Side-chain changes in a minibinder against an MpsC domain protein

The target is the Na+-translocating membrane potential-generating system MpsC domain-containing protein from Actinomycetota, possibly just one domain of it.

Target sequence: MADEICRDLLAIHRDSYGRSAGNAEAHILHNTVIVILDELELLPNEEFLIAQGQEEAVGSVRTQYQKAIEPTFRAAVERATGRRVIGFASHFQIEEPRFMAEIFRLEPS

Starting minibinder, 64 residues: MLSPLERRLIELRRRFDEALDEAGIRDPEARRALFEIAAEKVIKAYERRARRNRRDRRDRRDRR

Predicted structure:
């Protein structure tokens, strides 16, 4: 279950951004799944903007990407758990250490 | 009198609480778990920086 979630979310992340996260970890609580994607490869334009001091712009764009990816992430978690996803949150930690946190609320079983 | 690490962790908790509130995720166990997982990564990064800083001070003294 956890390994399947990690594999699928890494693949979706890579396909959506065109850059990889080097690692993923999943933490399955009773009604919550937390996935951390770290060792991020940033996009070239993201690296340029960060070098120019425009970190907030990068964070804003990543937020929009996460909203676009959300249905695909939800489906992967639903397939792996057999439970419906009823809530989603995403956080991009741009200050070192960089990671993405993907949080899924599951329908109670 | 908060350390830089302590200030960073307080800000991390605030950002996560805001994000989860906006998404409607209210589970207190999930909030604690998310913060603890992320805090561990931040703490490890600060420990790595502290080790590098000790090496850099030694290297400066050796060059004198």
């Amino acid at each position: 279950m956890a390994d399947e979630i990690c594999r699928d979310l890494l693949a979706i992340h890579r396909d959506s951004y065109g850059r990889s996260a080097g690692n993923a970890e999943a933490h399955i609580l009773h009604n919550t799944v937390i996935v951390i994607l770290d060792e991020l490869e940033l996009l070239p334009n993201e690296e340029f903007l960060i070098a120019q001091g425009q970190e907030e712009a990068v964070g804003s764009v990543r937020t929009q990407y996460q909203k676009a990816i959300e249905p695909t992430f939800r489906a992967a978690v639903e397939r792996a758990t057999g439970r419906r996803v009823i809530g989603f949150a995403s956080h991009f930690q741009i200050e070192e250490p960089r990671f993405m946190a993907e949080i899924f609320r599951l329908e109670p079983s | 009198m908060l350390s830089p690490l302590e200030r960073r962790l307080i800000e991390l908790r605030r950002r996560f609480d805001e994000a989860l509130d906006e998404a409607g995720i209210r589970d207190p166990e999930a909030r604690r778990a998310l913060f603890e997982i992320a805090a561990e990564k931040v703490i490890k990064a600060y420990e790595r920086r502290a080790r590098r800083n000790r090496r850099d001070r030694r290297d400066r003294r050796d060059r004198r």

All structures and outcomes here are computed predictions, and none has been tested by experiment.

The first variant is Arg13Lys, in the binder's first helix, where the arginine has no lasting contact with the target. The predicted effect on binding is neutral. Lysine makes no lasting contact either, so the swap keeps a positive charge and leaves the interface alone.

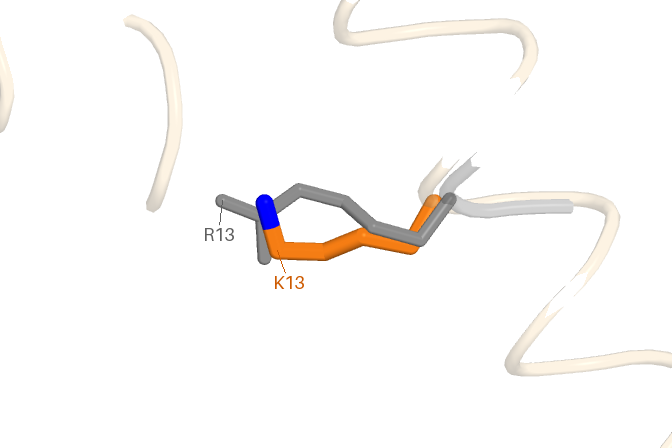
Arg13Lys, with no target residue near enough to draw; close-ups show the old side chain in gray, the new in orange and target residues in blue. Here and below, any dashes link polar atoms that lie close in one sampled model; the discussion ignores those that don't recur across predictions.

Arg15Phe replaces a first-helix arginine that rests against the target's His91. The binder bearing it is predicted to engage the target about as tightly as the starting design. Phenylalanine also rests against His91, which suggests that this contact does not depend on a charge.

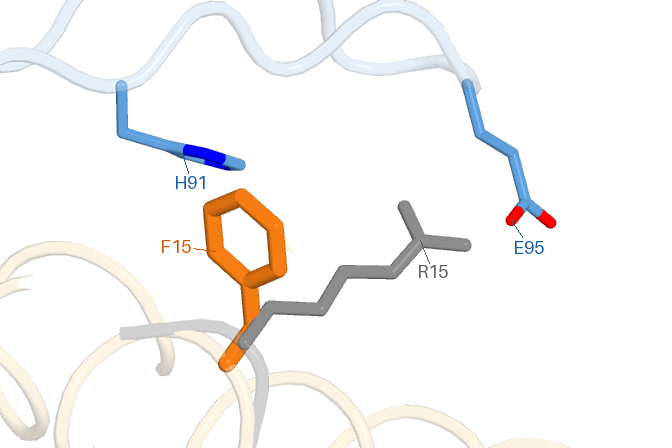
Arg15Phe with the target's His91 and Glu95.

Arg15Lys puts a different side chain in place of the same arginine beside His91. The modelled interaction roughly matches that of the starting design. Lysine keeps the contact too, so an aromatic ring and a long, flexible chain seem to serve equally well here.

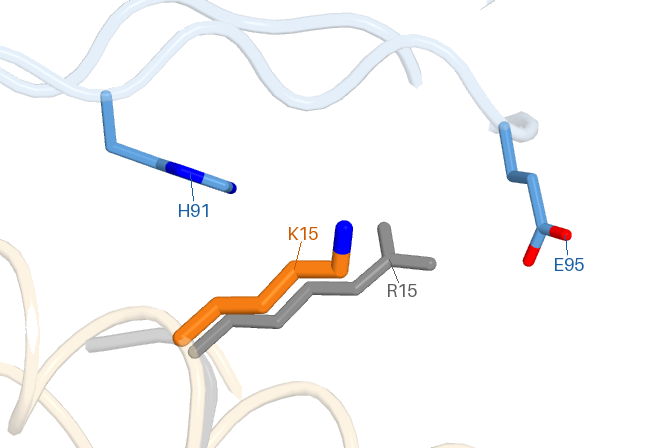
Arg15Lys with the target's His91 and Glu95.

Ala23Ser lies at the end of the first helix, where alanine touches the target's Phe88. With this change, the target is expected to find the binder much the same partner. Serine hydrogen bonds to the Phe88 backbone and touches the target's Ala89, but the binder's Gly24 loses its backbone hydrogen bond to the target's Arg105. The gain and loss may cancel.

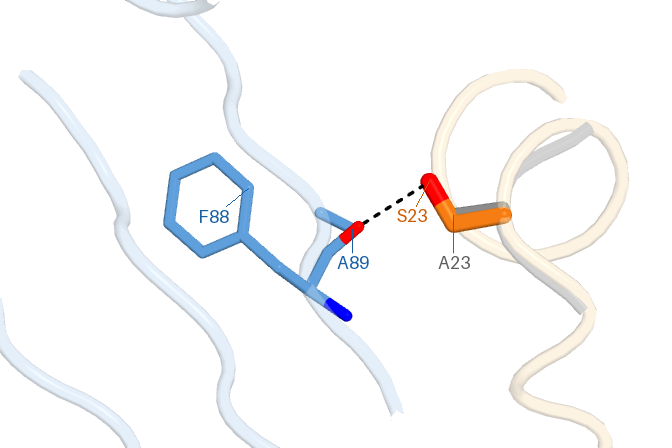
Ala23Ser with the target's Phe88 and Ala89.

Ala38Ser is in the second helix, where alanine sits against the target's Phe99. Predicted binding is essentially unaffected. Serine keeps that contact, probably because it takes up little more room than alanine.

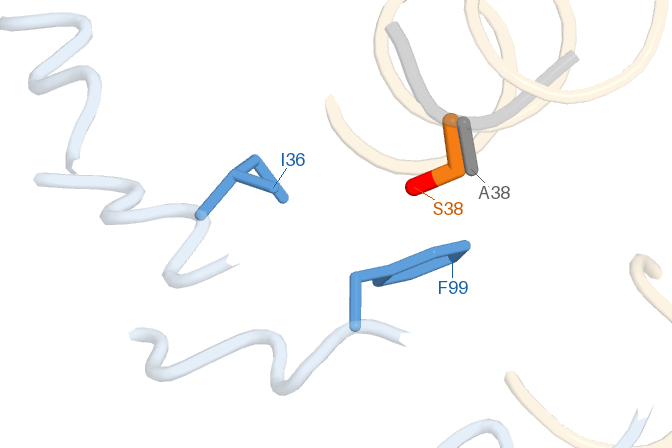
Ala38Ser with the target's Ile36 and Phe99.

Ala33Arg replaces a second-helix alanine that only grazes the target's Leu29. Predicted binding moves upward, and this variant becomes the best design so far. Arginine lies properly against Leu29. Although its tip is charged, its stem is hydrocarbon, and that reach probably lets it cover a greasy surface that a methyl group cannot.

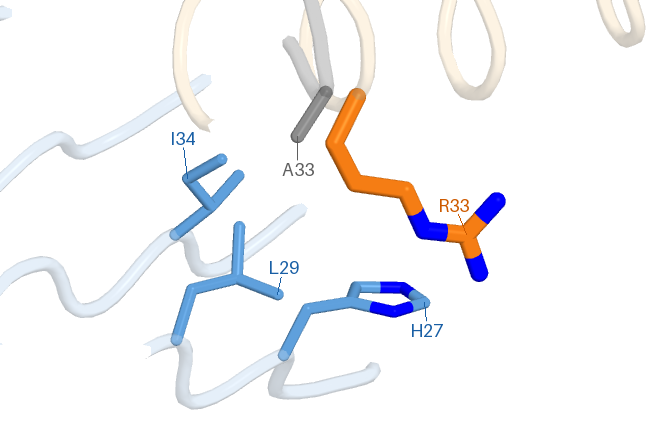
Ala33Arg with the target's His27, Leu29 and Ile34.

With Arg33 carried forward, Ala38Thr returns to the alanine facing the target's Phe99. This binder is predicted to hold the target about as tightly as the best design so far. Threonine still touches Phe99, while the binder's Ile37 loses contact with the target's Ile36. A small branched side chain appears to fit, without adding anything.

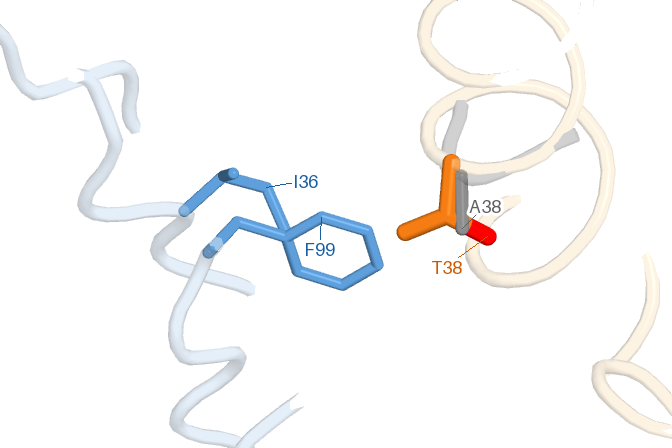
Ala38Thr with the target's Ile36 and Phe99.

Ile25His is in the loop between the binder's helices, where isoleucine leans on the target's Arg105. The computed interaction is weaker than that of the best design so far. Histidine keeps the Arg105 contact and both touches and hydrogen bonds to the target's Thr32, but the binder's Ala23 comes away from Phe88. The polar ring may shift the loop at a cost that the new bond does not repay.

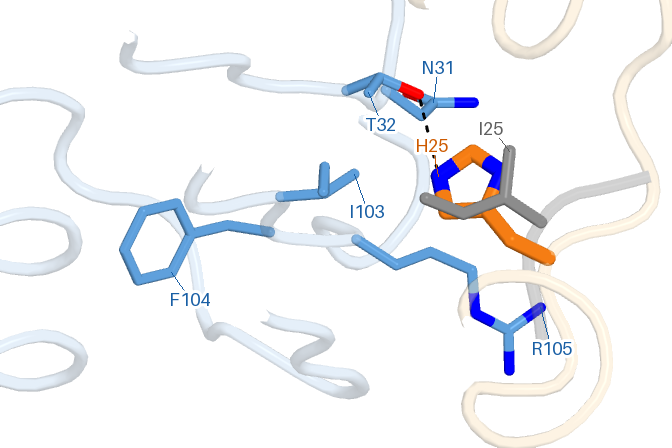
Ile25His with the target's Asn31, Thr32, Ile103, Phe104 and Arg105.

Ile25Val trims one carbon from the same isoleucine next to Arg105. The target is predicted to find this binder a tighter partner, so Val25 joins Arg33 in the best design so far. Valine still touches Arg105, but contacts elsewhere rearrange. The binder's Leu12 reaches the target's His91, and its Phe16 leaves Phe99 for Ile34 and Ile103. The binder's Ala30 and Leu34 lose touch with Thr32 and Ile103, respectively. A smaller nonpolar loop residue may let the first helix settle better on the target's strands.

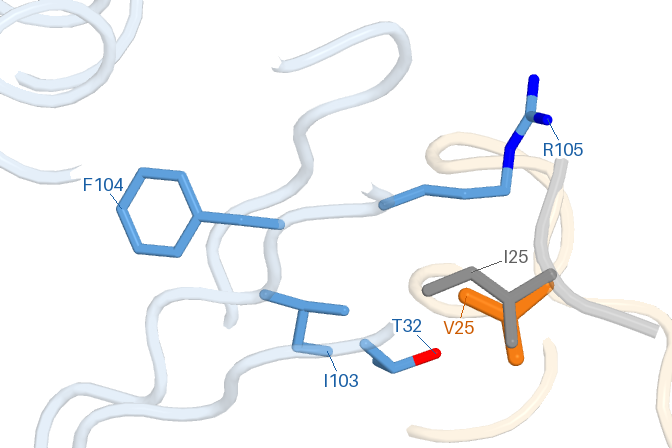
Ile25Val with the target's Thr32, Ile103, Phe104 and Arg105.

Ala23Glu replaces the alanine that now touches the target's Phe88 and hydrogen bonds through its backbone to Arg105. Under this change, predicted binding is far worse. Glutamate holds no lasting contact with the target. The binder's Leu12 leaves His91, and its Phe16 slips from Ile34 and Ile103 back to Phe99, undoing much of the rearrangement seen with Val25. Since serine was tolerated earlier, the likely trouble is glutamate's length, its charge or both.

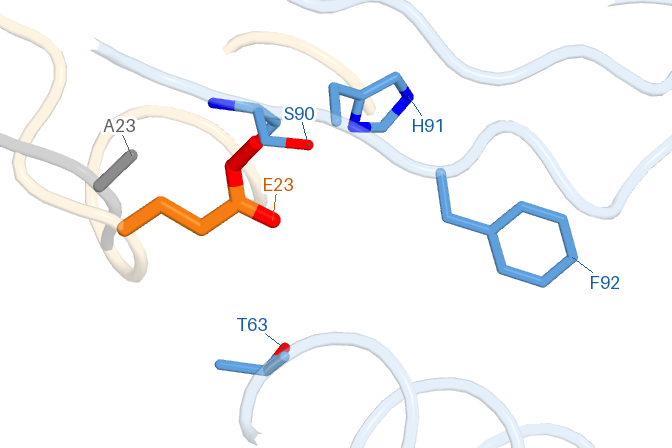
Ala23Glu, with the old binder laid onto the new pose, and the target's Thr63, Ser90, His91 and Phe92.

Arg8Lys is early in the first helix. Here arginine lies against Glu95 in a target loop, forms a salt bridge with it and hydrogen bonds to the Glu96 backbone. Predicted binding moves in neither direction. Lysine keeps only the backbone bond, suggesting that the Glu95 pairing adds little, as is common for salt bridges exposed to water.

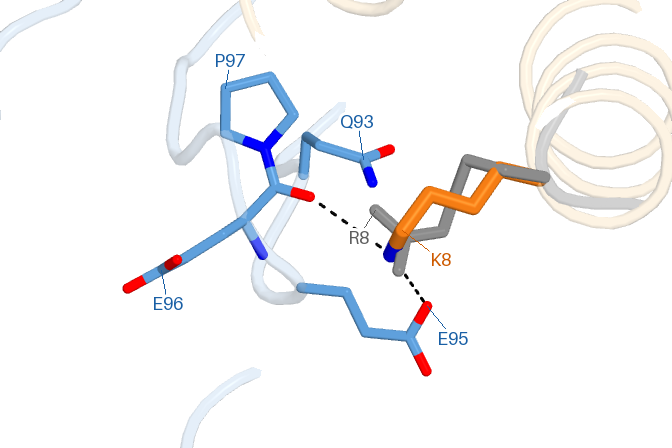
Arg8Lys with the target's Gln93, Glu95, Glu96 and Pro97.

Arg13Lys comes up again, now alongside Val25 and Arg33, with the arginine still making no lasting target contact. The variant is predicted to bind about as tightly as the best design so far. Lysine again stays out of the interface, which probably explains the indifference.

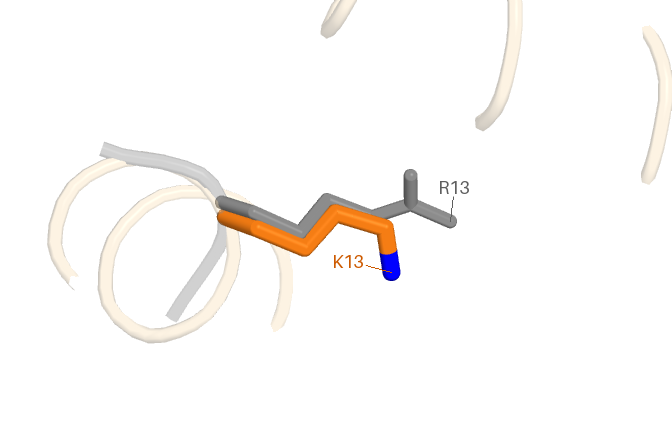
Arg13Lys, with no target residue close enough to be shown.

Ala38Tyr places an aromatic ring where alanine meets the target's Phe99. The modelled interaction is far weaker than that of the best design so far. Tyrosine touches the target's Ile36, Phe99 and Ala101, and some contacts form elsewhere, but the binder's Leu12 loses His91 and its Phe16 loses Ile34 and Ala101. The ring seems to take space that Phe16 needs. A side chain can gain contacts of its own while the interface as a whole suffers.

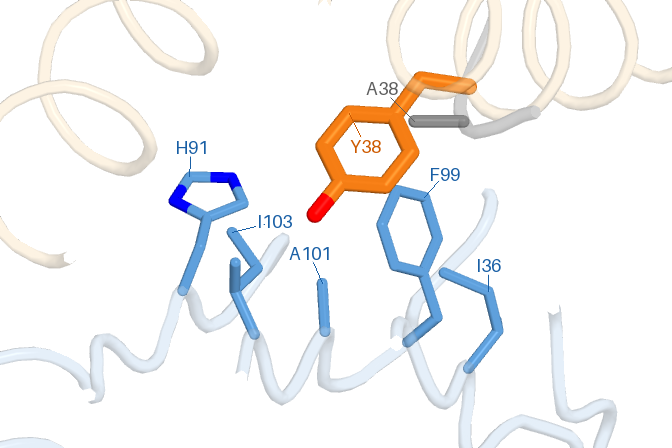
Ala38Tyr with the target's Ile36, His91, Phe99, Ala101 and Ile103.

Ala38Thr also recurs, replacing the alanine beside Phe99 with Val25 now present. The target is expected to find this binder a roughly unchanged partner. Threonine keeps the Phe99 contact. The binder's Phe16 shifts from Ile34 and Ile103 to Phe99, its Leu12 leaves His91, and its Val25 and Ala30 reach Thr32. Similar losses accompany the large drops with Glu23 and Tyr38, so those losses alone cannot account for the drops.

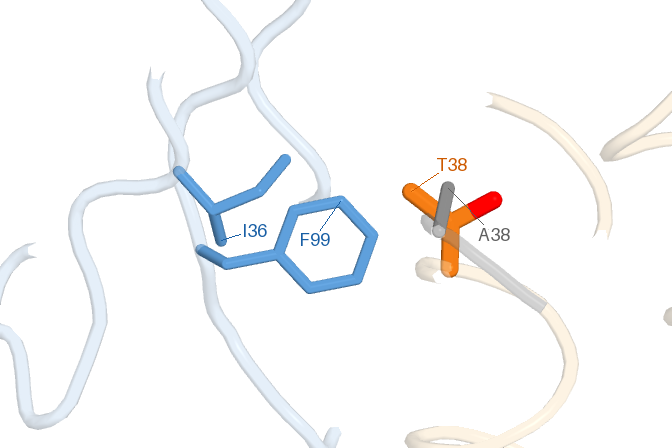
Ala38Thr with the target's Ile36 and Phe99.

Gly24Gln adds a side chain to the loop glycine whose backbone hydrogen bonds to the target's Arg105. Computed binding stays about level. Glutamine keeps that bond and also lies along Arg105, while the binder's Ala23 and Val25 lose their contacts with it. One way of holding this arginine appears to replace another.

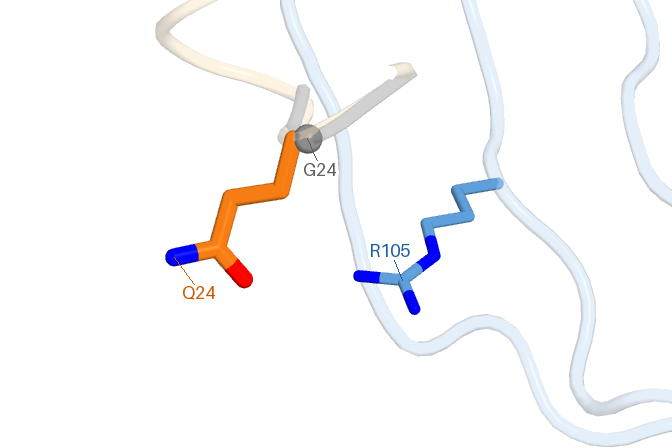
Gly24Gln with the target's Arg105.

Glu22Lys reverses a charge near the end of the first helix, where glutamate touches the target's Ala89. The binder bearing it is predicted to engage the target more tightly, and Lys22 is carried forward with Val25 and Arg33. Lysine touches the same Ala89 and forms no new bond, so the contacts do not explain the gain. Longer-range attraction to the target's many acidic residues is one possibility, although the target's positive Lys67 is also nearby.

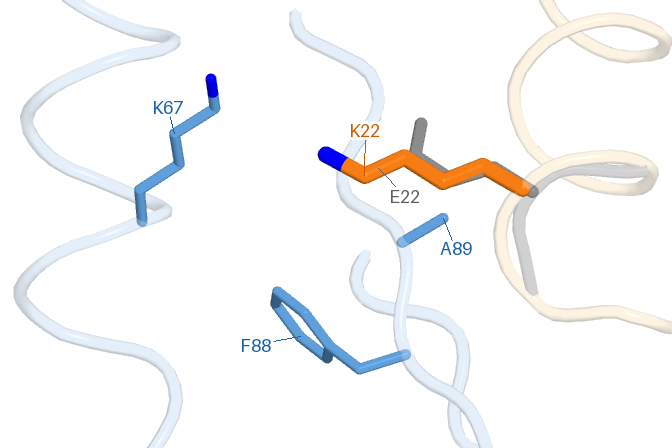
Glu22Lys with the target's Lys67, Phe88 and Ala89.

Leu12Trp enlarges the first-helix leucine that touches the target's His91. The predicted interaction is far weaker than that of the best design so far. Tryptophan hydrogen bonds to the target's His91 and Gln93 and presses against His91 and Phe99. However, the binder's Phe16, Ile37 and Ala38 lose Ala101, Ile36 and Phe99, respectively. The double ring probably props both helices away from their close fit.

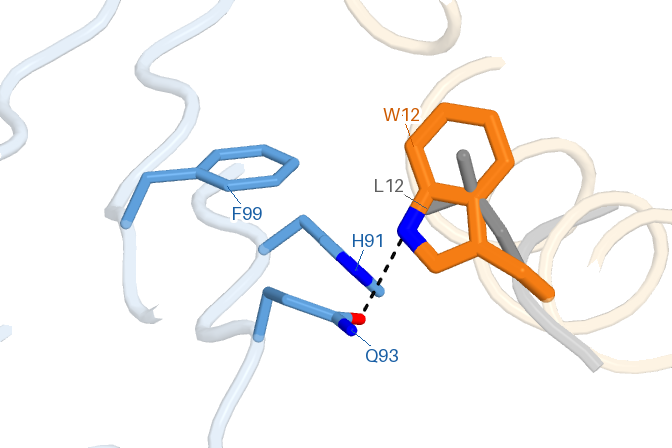
Leu12Trp with the target's His91, Gln93 and Phe99.

Leu34Phe is in the second helix, where leucine lies across the target's Leu29, Thr32 and Ile34. The target is expected to find the binder an equivalent partner. Phenylalanine keeps all three contacts and adds the target's Val33, and the binder's Val25, Asp27 and Glu29 gain contacts nearby. Meanwhile its Phe16 loses Ile103 and its Ile37 loses Ile36. Gains at this edge seem to be offset by losses nearer the middle.

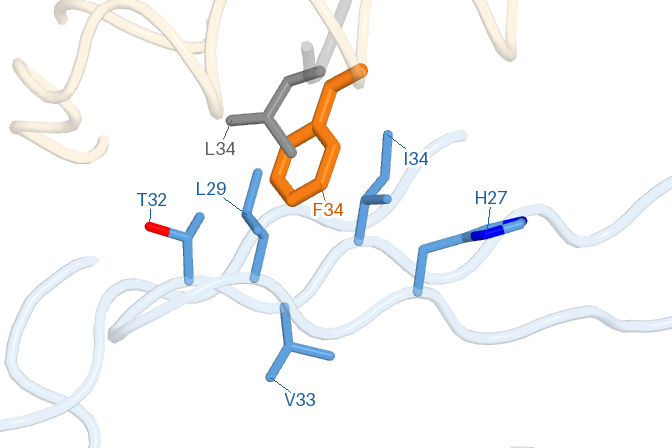
Leu34Phe with the target's His27, Leu29, Thr32, Val33 and Ile34.

Leu12Tyr sets another ring in place of the leucine beside the target's His91. Under this change, predicted binding is worse. Tyrosine touches His91, Gln93 and Phe99, and the binder's Val42 also reaches Phe99. Yet the binder's Arg8 no longer lies against Glu95, and its Phe16 and Ile37 lose Ala101 and Ile36, as they do with tryptophan. Crowding is again the likely cause, and the smaller ring carries the smaller penalty.

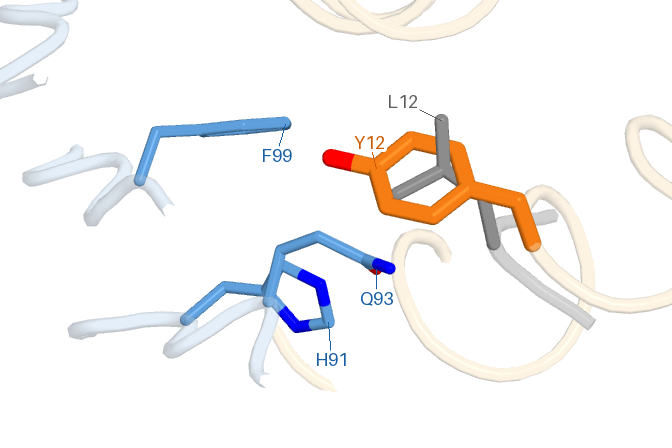
Leu12Tyr with the target's His91, Gln93 and Phe99.

The best design overall is Glu22Lys + Ile25Val + Ala33Arg. It is predicted to bind far better than the starting design, and its interface is modelled with confidence.

Final sequence: MLSPLERRLIELRRRFDEALDKAGVRDPEARRRLFEIAAEKVIKAYERRARRNRRDRRDRRDRR

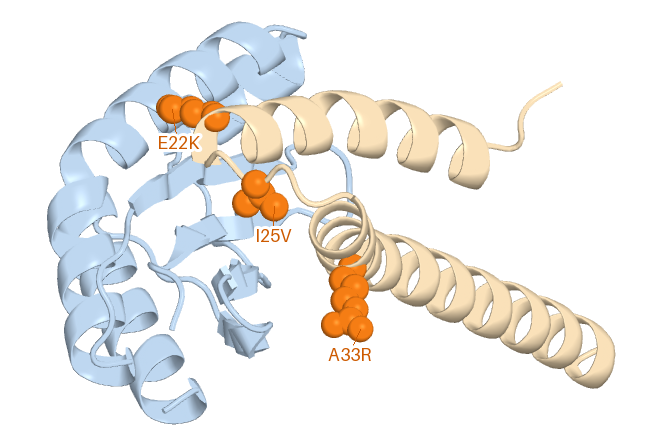
The final complex, with the target in pale blue, the binder in pale orange and the side chains that differ from the start as orange spheres.

The predictions favor a binder that lays two helices closely across the target's strands, with nonpolar side chains in the middle. The binder's Phe16 covers the target's Ile34, His91, Ala101 and Ile103, with Leu20 also on Ile103. On the second helix, Leu34 and Ile37 cover the patch formed by the target's His27, Leu29, Thr32, Ile34 and Ile36, while Val42 and Ala45 meet its Pro97. The binder's Lys41 forms salt bridges with the target's Glu25 and Asp38. Of these binder positions only 34 is varied, and it accepts leucine or phenylalanine, so the importance of the others is inferred from their contacts.

Around this core, the predictions favor arginine over alanine at binder position 33, against the target's Leu29, and lysine over glutamate at 22, beside Ala89. They favor compact, nonpolar valine at 25, in the loop that holds the target's Arg105. Small side chains suit position 23 (alanine or serine) and position 38 (alanine, serine or threonine), and leucine suits position 12. Positions 8, 13, 15 and 24 tolerate the changes tried. The predictions weigh against large rings at 12 and 38, glutamate at 23 and histidine at 25, and suggest that an added contact is worth little when it disturbs the fit of its neighbors.